Side-chain changes in a nanobody designed against RelE

The starting design is a 112-residue nanobody (VHH) that sets all three CDR loops against the bacterial addiction module toxin RelE. Both chains are numbered sequentially, with no antibody numbering scheme.

RelE sequence: MKVIIKTTKAYEKSIEKLLSEHGRNEMENQIAVDPLNWPVIRGTGGIRKARFSRESIGKRGGGRVCYLYLTIYETIYFLSAYAKNDKEDLSEQDKKKMRKLVEQILEAIGGE

Starting nanobody: EVQLVESGGGLVQAGGSLRLSCVASGIEEESLIMAWYRQPPGNERDWVATIASGITRYADSVKGRFTVSRDNAKNTLYLQMNSLEPEDTATYYCWDNSYDIWGQGTLVTVSS

Predicted complex (target, then binder):
């Protein structure tokens, strides 16, 4: 099974600060092997949060990545990433923004 | 645990109408992508309709006759089926994209 990977500009900016190119590829591939493995974040319309290690770049704290898996299109959208130490929990405003982003993605796909 | 339960199937005369319901339980948040499929007797499961956020799409064979909608407050997906034909006879299944789960199905029989 081959999963398509897509990203947002916000994710691209964040992930380059959090992982090396190799570490990023490993993390993205690990998620792509089982995209349903990580739990859905309540209130986001299906966005999932995965954890990853940052030890490969000399950081002790782990990171978090938020992604949307569209099963019907076998596509993962990586939406945002952050260091564990920089952000505790997603706020209700964060979740609302994430939900709006999901709706925008779906509208772009469905409108075409 | 997330579950989908379909209801509303039954026997109807050609030209008649039915409304199917699919109640999602085990989650409090609305799912953004859900779909209806049907499996005619002795045949494969066919796509019928999808709702993605506010966007609906339909198989050609049901356009203009079927309407998918949902009530987010009740976590319920609906399929309004009008102008039913004997060829619409099938077990109808609800599907959720985020969890990749199916309901048990509800049988619709359309008699001549």
């Amino acid at each position: 099974m081959k999963v398509i990977i897509k990203t947002t500009k916000a994710y691209e900016k964040s992930i380059e600060k959090l992982l090396s190119e190799h570490g990023r590829n490993e993390m993205e591939n690990q998620i792509a092997v089982d995209p349903l493995n990580w739990p859905v974040i309540r209130g986001t319309g299906g966005i999932r949060k995965a954890r990853f290690s940052r030890e490969s770049i000399g950081k002790r704290g782990g990171g978090r990545v938020c992604y949307l898996y569209l099963t019907i299109y076998e596509t993962i959208y990586f939406l945002s990433a952050y260091a564990k130490n920089d952000k505790e929990d997603l706020s209700e405003q964060d979740k609302k923004k994430m939900r709006k982003l999901v709706e925008q993605i779906l509208e772009a796909i469905g409108g075409e | 645990e997330v579950q989908l339960v379909e209801s509303g199937g039954g026997l109807v005369q050609a030209g008649g109408s039915l409304r199917l319901s699919c109640v999602a339980s085990g989650i409090e948040e609305e799912s953004l992508i859900m779909a209806w499929y049907r499996q005619p007797p002795g045949n494969e499961r066919d796509w019928v309709a999808t709702i993605a956020s506010g966007i609906t799409r339909y198989a050609d064979s049901v356009k203009g006759r079927f309407t998918v909608s949902r009530d987010n407050a009740k976590n319920t997906l609906y399929l309004q089926m009008n102008s039913l034909e004997p060829e619409d006879t099938a077990t109808y299944y609800c599907w959720d994209n985020s969890y990749d789960i199916w309901g048990q199905g509800t049988l619709v029989t359309v008699s001549s």

In CDR1, Glu29 reaches the target's Arg42 and Gly43, Glu30 forms a salt bridge with its Arg99, and Leu32 lies against its Gly45, Arg99, Val102 and Leu106. Ile33 and the CDR2 residues Ala52 and Ile55 follow the target's C-terminal helix from Leu106 to Gly110. In CDR3, Trp95, Asn97 and Asp100 gather around the target's Thr71, Ser98 hydrogen-bonds through its backbone to the target's Arg48, and Tyr99 touches the target's Val40. All structures and outcomes here are computed, and no experiment stands behind them. Each mutant is built on the running best and compared with it.

In the S53Y+D100S mutant, the predicted hold on the target is weaker. Ser53, in CDR2, only grazes the target's Glu103 and Leu106, while Asp100 rests against its Leu36 and Thr71. The mutant cannot be placed reliably, so the added ring and the lost carboxylate cannot be judged separately.

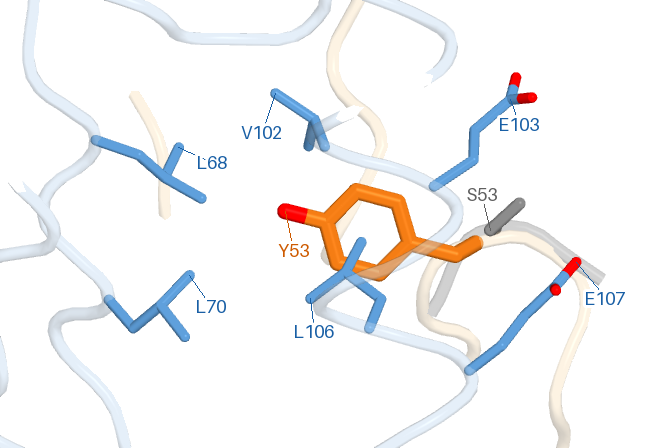
S53Y overlaid on the earlier pose near the target's Val102, Glu103 and Leu106, with the old side chain gray, the new one orange and target residues blue. Each close-up shows one of several predicted models, with close polar atoms joined by dashes; the discussion ignores those that don't recur across predictions.

With S53R+D100H, predicted binding gets worse. Both substitutions move the binder toward positive charge, and no dependable pose emerges. Loss of Asp100 is common to both mutants so far, which suggests that it matters, although position 53 also changes each time.

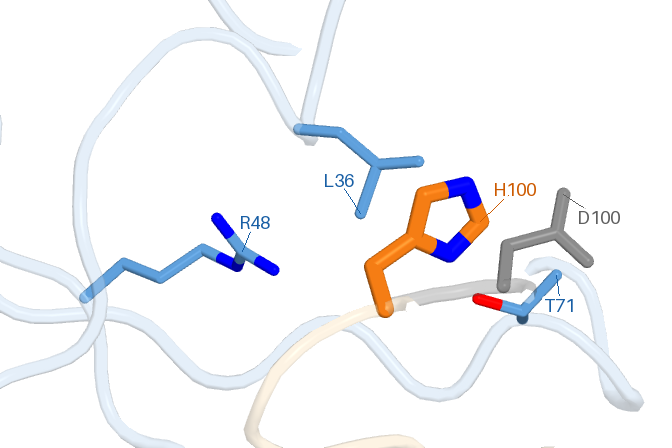
D100H with the target's Leu36, Arg48 and Thr71.

What S53Y+W95E does to predicted binding is essentially nothing. Tyr53 spreads over the target's Thr44, Gly45, Arg99, Val102 and Leu106 and hydrogen-bonds to the Thr44 backbone. Glu95, however, hardly reaches the target's Thr71, whereas Trp95 covered both Thr71 and Ile72. With neighbouring contacts also rearranging, gains and losses may cancel. Tyrosine can evidently fit at 53, adding to the suspicion that D100S was the earlier difficulty. The starting design remains the running best.

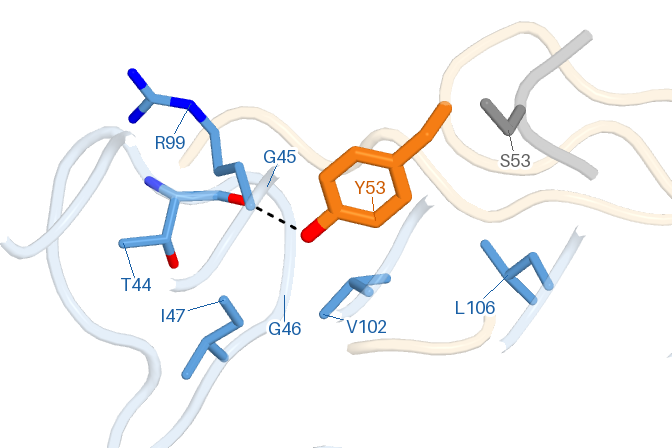
S53Y with the target's Thr44, Gly45, Arg99, Val102 and Leu106.

L32A+S98P is expected to come out behind the running best. Alanine removes most of the leucine that spans the target's Gly45 loop and C-terminal helix, while proline constrains the backbone where Ser98 bonded to the target's Arg48. Either could explain why the complex is no longer well defined.

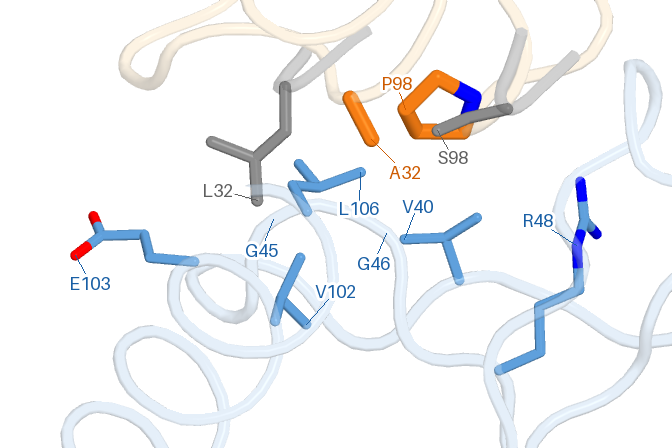
L32A and S98P with the target's Gly45, Arg48, Val102 and Leu106.

S53K+N97K makes the nanobody a poorer predicted binder. Asn97 hydrogen-bonds to the target's backbone at Tyr69, Thr71 and Ile72, a role suited to a short amide that can both donate and accept. Lysine is unlikely to reproduce it, but with no trustworthy pose and a second lysine at 53, the cause stays open.

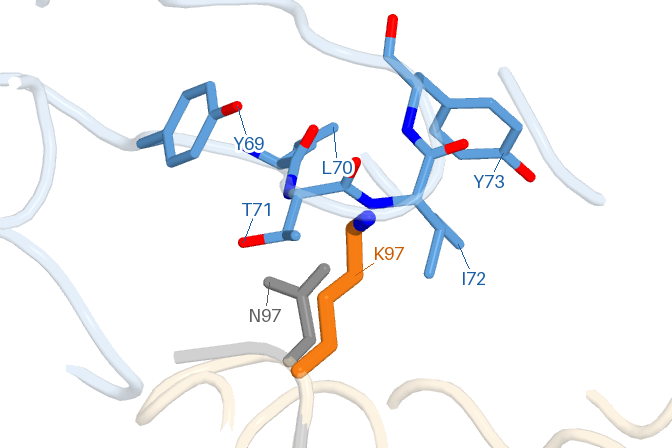
N97K overlaid on the earlier pose, with the target's Tyr69, Thr71 and Ile72.

For S98D, predicted binding improves. The serine's backbone bond to the target's Arg48 gives way to an aspartate that lies against the target's Gly45 and forms a salt bridge with its Arg99. The pose shifts: Glu29 trades its bond to the target's Gly43 for a salt bridge to the same arginine, and Glu30 gains a backbone hydrogen bond to that residue. This charge pairing seems to outweigh the contacts that Ile55 and Trp95 lose with the target's Glu107 and Ile72, respectively. S98D is carried forward.

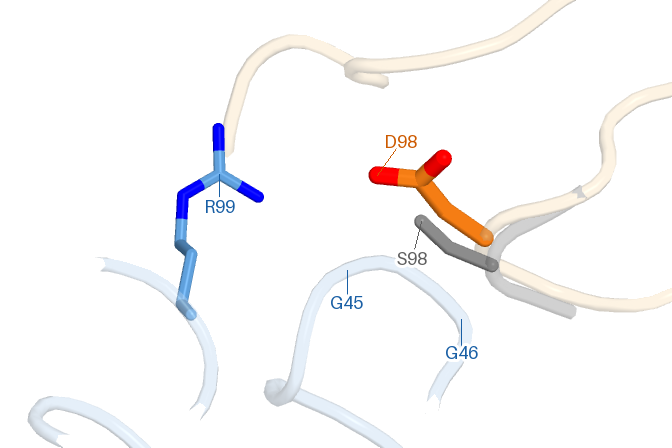
S98D with the target's Gly45, Gly46 and Arg99, the old binder overlaid on the new pose.

In the T50Y+Y99E mutant, the modelled hold on the target is far weaker. Thr50, in CDR2, touches the target's Ile72, and the binder's Tyr99 now lies against the target's Arg42. A ring at 50 may crowd the site, and glutamate at 99, despite its complementary charge, lacks an aromatic face for the arginine. No reliable pose is available to check either idea.

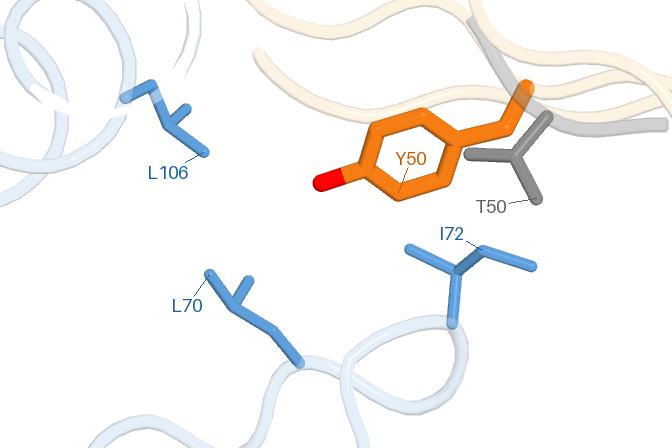
T50Y with the target's Leu70, Ile72 and Leu106.

With R57K, predicted binding gets better. Arginine and lysine at this CDR2 position both lie against the target's Ile72 and Tyr73, so the contacts do not explain the gain. The slimmer lysine may simply fit more easily. R57K joins the running best.

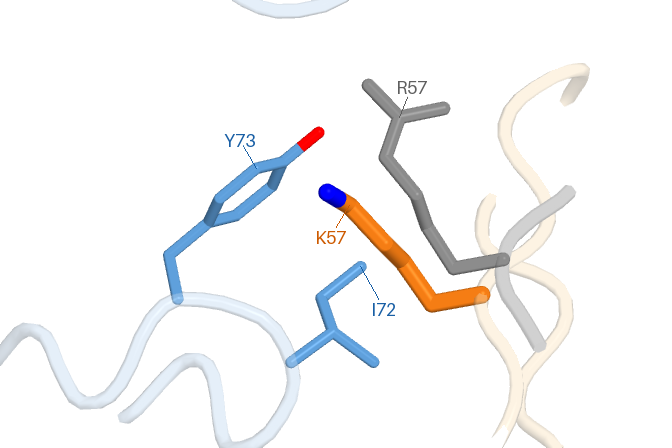
R57K with the target's Ile72 and Tyr73.

D98N sharply reduces predicted binding. Asparagine has nearly the shape of aspartate but cannot form its salt bridge with the target's Arg99, and the complex loses any convincing arrangement. As a lone substitution, this is good evidence that the charge matters.

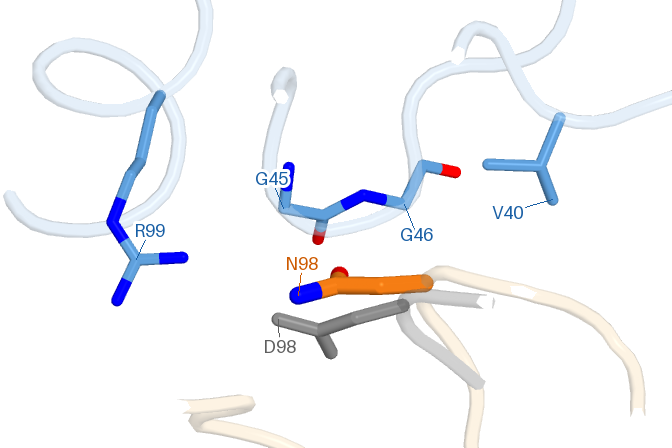
D98N overlaid on the earlier pose, with the target's Val40, Gly45 and Arg99.

T50S+Y99N is expected to fall far behind the running best. Serine drops a methyl group beside the target's Ile72, asparagine removes the ring beside its Arg42, and the placement becomes uncertain. Whether position 50 grows or shrinks, replacing the binder's Tyr99 accompanies a large loss, which implicates the tyrosine without isolating it.

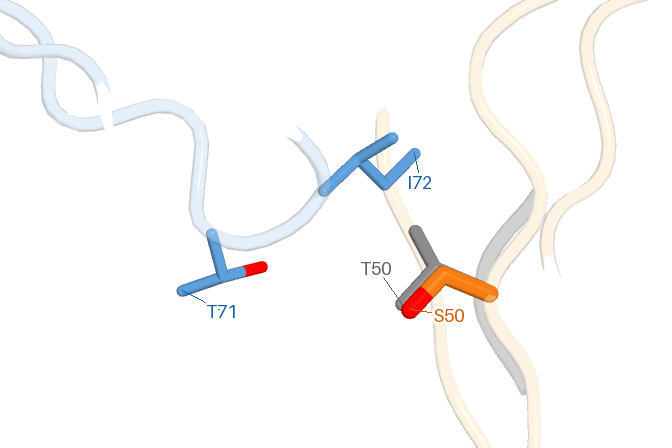
T50S with the target's Thr71 and Ile72.

D98G makes the nanobody bind less well in the model. Glycine only brushes the target's Val40, Gly45 and Gly46, and the salt bridge to its Arg99 is gone. This again supports a role for the charge, though the contacts do not show why glycine costs less than asparagine.

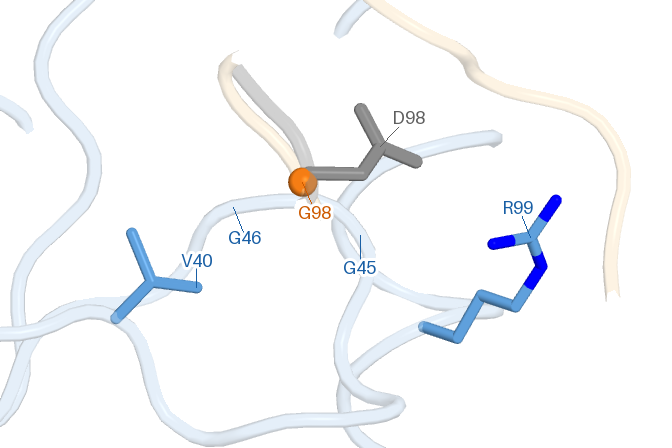
D98G with the target's Val40, Gly45, Gly46 and Arg99.

For E30P+S53L, predicted binding improves greatly. Pro30 keeps the backbone hydrogen bond that Glu30 made to the target's Arg99 and may stiffen CDR1. Where Ser53 scarcely reached the target's Leu106, Leu53 sits firmly against both Glu103 and Leu106, and neighbouring Ala52 regains its contact with Leu106. Fuller nonpolar cover of the helix is a plausible cause, but the proline's share is unknown. Both substitutions are carried forward.

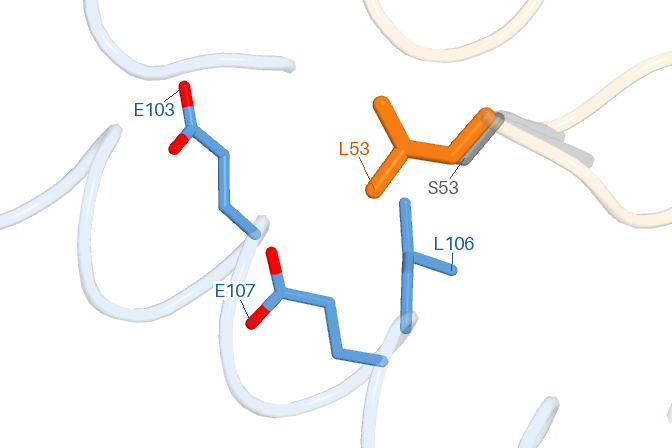
S53L with the target's Glu103, Leu106 and Glu107.

In the L53Q+K57R mutant, the predicted hold is weaker. The more polar Gln53 still meets the target's Leu106 but loses Glu103, while Arg57 touches the target's Ile72 and Tyr73 as lysine did. Since arginine was already the less favored residue at 57, the decline cannot be assigned to glutamine alone.

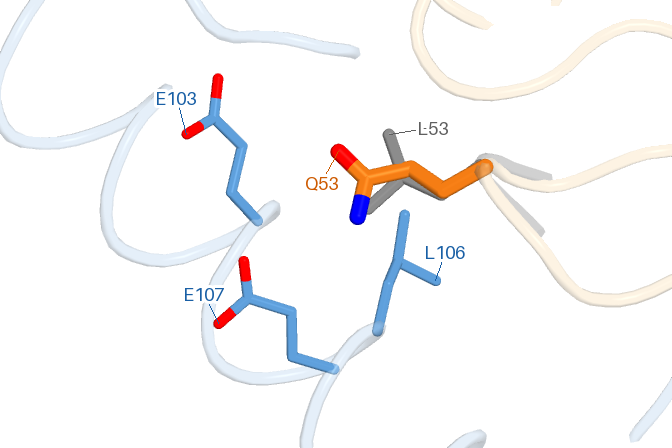
L53Q with the target's Glu103, Leu106 and Glu107.

With P30L+W95F, predicted binding gets much worse, and no credible pose remains. Leucine releases the proline's restraint on a backbone that bonds to the target's Arg99, and phenylalanine offers a smaller ring to its Leu36 and Thr71. An earlier mutant lost Trp95 without net cost, albeit alongside Tyr53, so the tryptophan is not necessarily responsible.

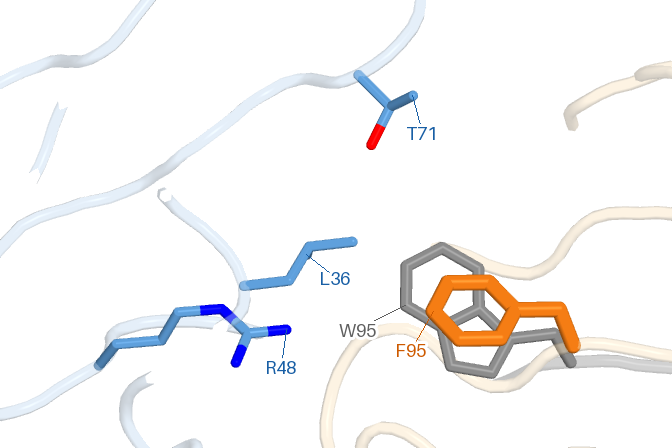
W95F with the target's Leu36, Arg48 and Thr71.

What E28D+T56I does to predicted binding is improve it. Neither position 28 in CDR1 nor position 56 in CDR2 touches the target consistently, before or after. The gain at the interface is that Ile55 now reaches the target's Tyr73. An indirect effect on loop shape is possible, but the contacts cannot say which substitution produces it. Both enter the running best.

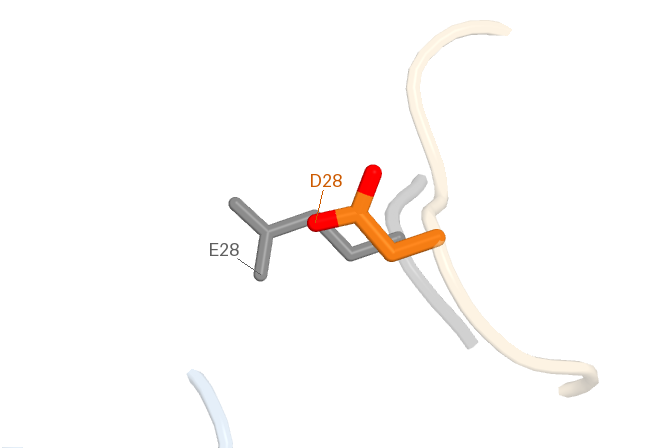
E28D, with no target residue close enough to be drawn.

L32H+L53K is expected to come out far behind the running best. Leu32 lies against the target's Gly45, Arg99, Val102 and Glu103, and Leu53 against its Glu103 and Leu106. Making both polar leaves no dependable pose, even though lysine could in principle pair with Glu103. This face of the helix appears to prefer nonpolar cover.

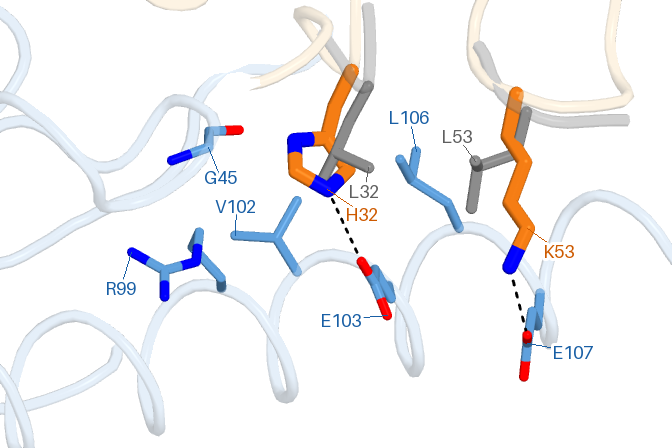
L32H and L53K with the target's Gly45, Arg99, Val102, Glu103 and Leu106.

I55L+D98S makes the nanobody a much poorer predicted binder. Ile55 fits among the target's Tyr73, Leu106, Ile109 and Gly110, whereas the differently branched leucine keeps only Tyr73. Ser98 touches the target's Gly45 and hydrogen-bonds to its backbone, but lacks the salt bridge to its Arg99. Both losses probably contribute.

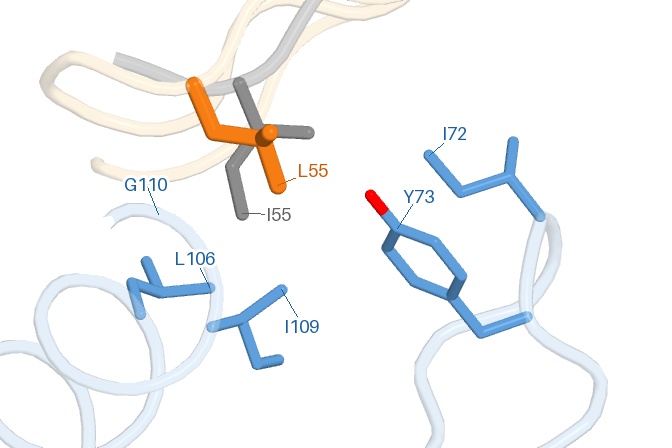
I55L with the target's Tyr73, Leu106, Ile109 and Gly110.

The best design overall is therefore E28D+E30P+S53L+T56I+R57K+S98D. It has a confidently modelled interface and is predicted to bind far better than the starting nanobody.

Final nanobody: EVQLVESGGGLVQAGGSLRLSCVASGIDEPSLIMAWYRQPPGNERDWVATIALGIIKYADSVKGRFTVSRDNAKNTLYLQMNSLEPEDTATYYCWDNDYDIWGQGTLVTVSS

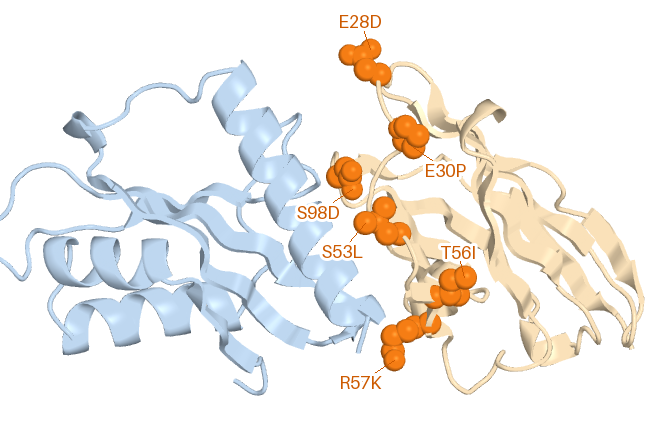
The final complex, with the target pale blue, the binder pale orange and the side chains that differ from the start as orange spheres.

Against RelE, the predictions favor negative charge around the target's Arg99, supplied by the binder's Asp98 and Glu29, with Pro30 bonding to it through the backbone. Asp98 is the best supported, since asparagine and glycine each fare worse as lone substitutions. Along the rest of that helix, from Val102 to Gly110, they favor well-fitted aliphatic side chains at Leu32, Ile33, Leu53 and Ile55. Beside the target's Ile72 and Tyr73, lysine is preferred to arginine at binder position 57. Asp28 and Ile56 are favored as a pair, without steady contacts of their own.

On the less direct evidence of paired substitutions, the predictions also favor keeping the binder's aromatic Tyr99 against the target's Arg42, Thr50 against its Ile72, and Asp100, which in the final model forms a salt bridge with its Arg48. Trp95 covers the target's Leu36 and Thr71, though its necessity is less clear. The changes to avoid are neutralizing position 98 and, more tentatively, shrinking Leu32, putting basic or amide side chains at 53, or altering the branching of Ile55.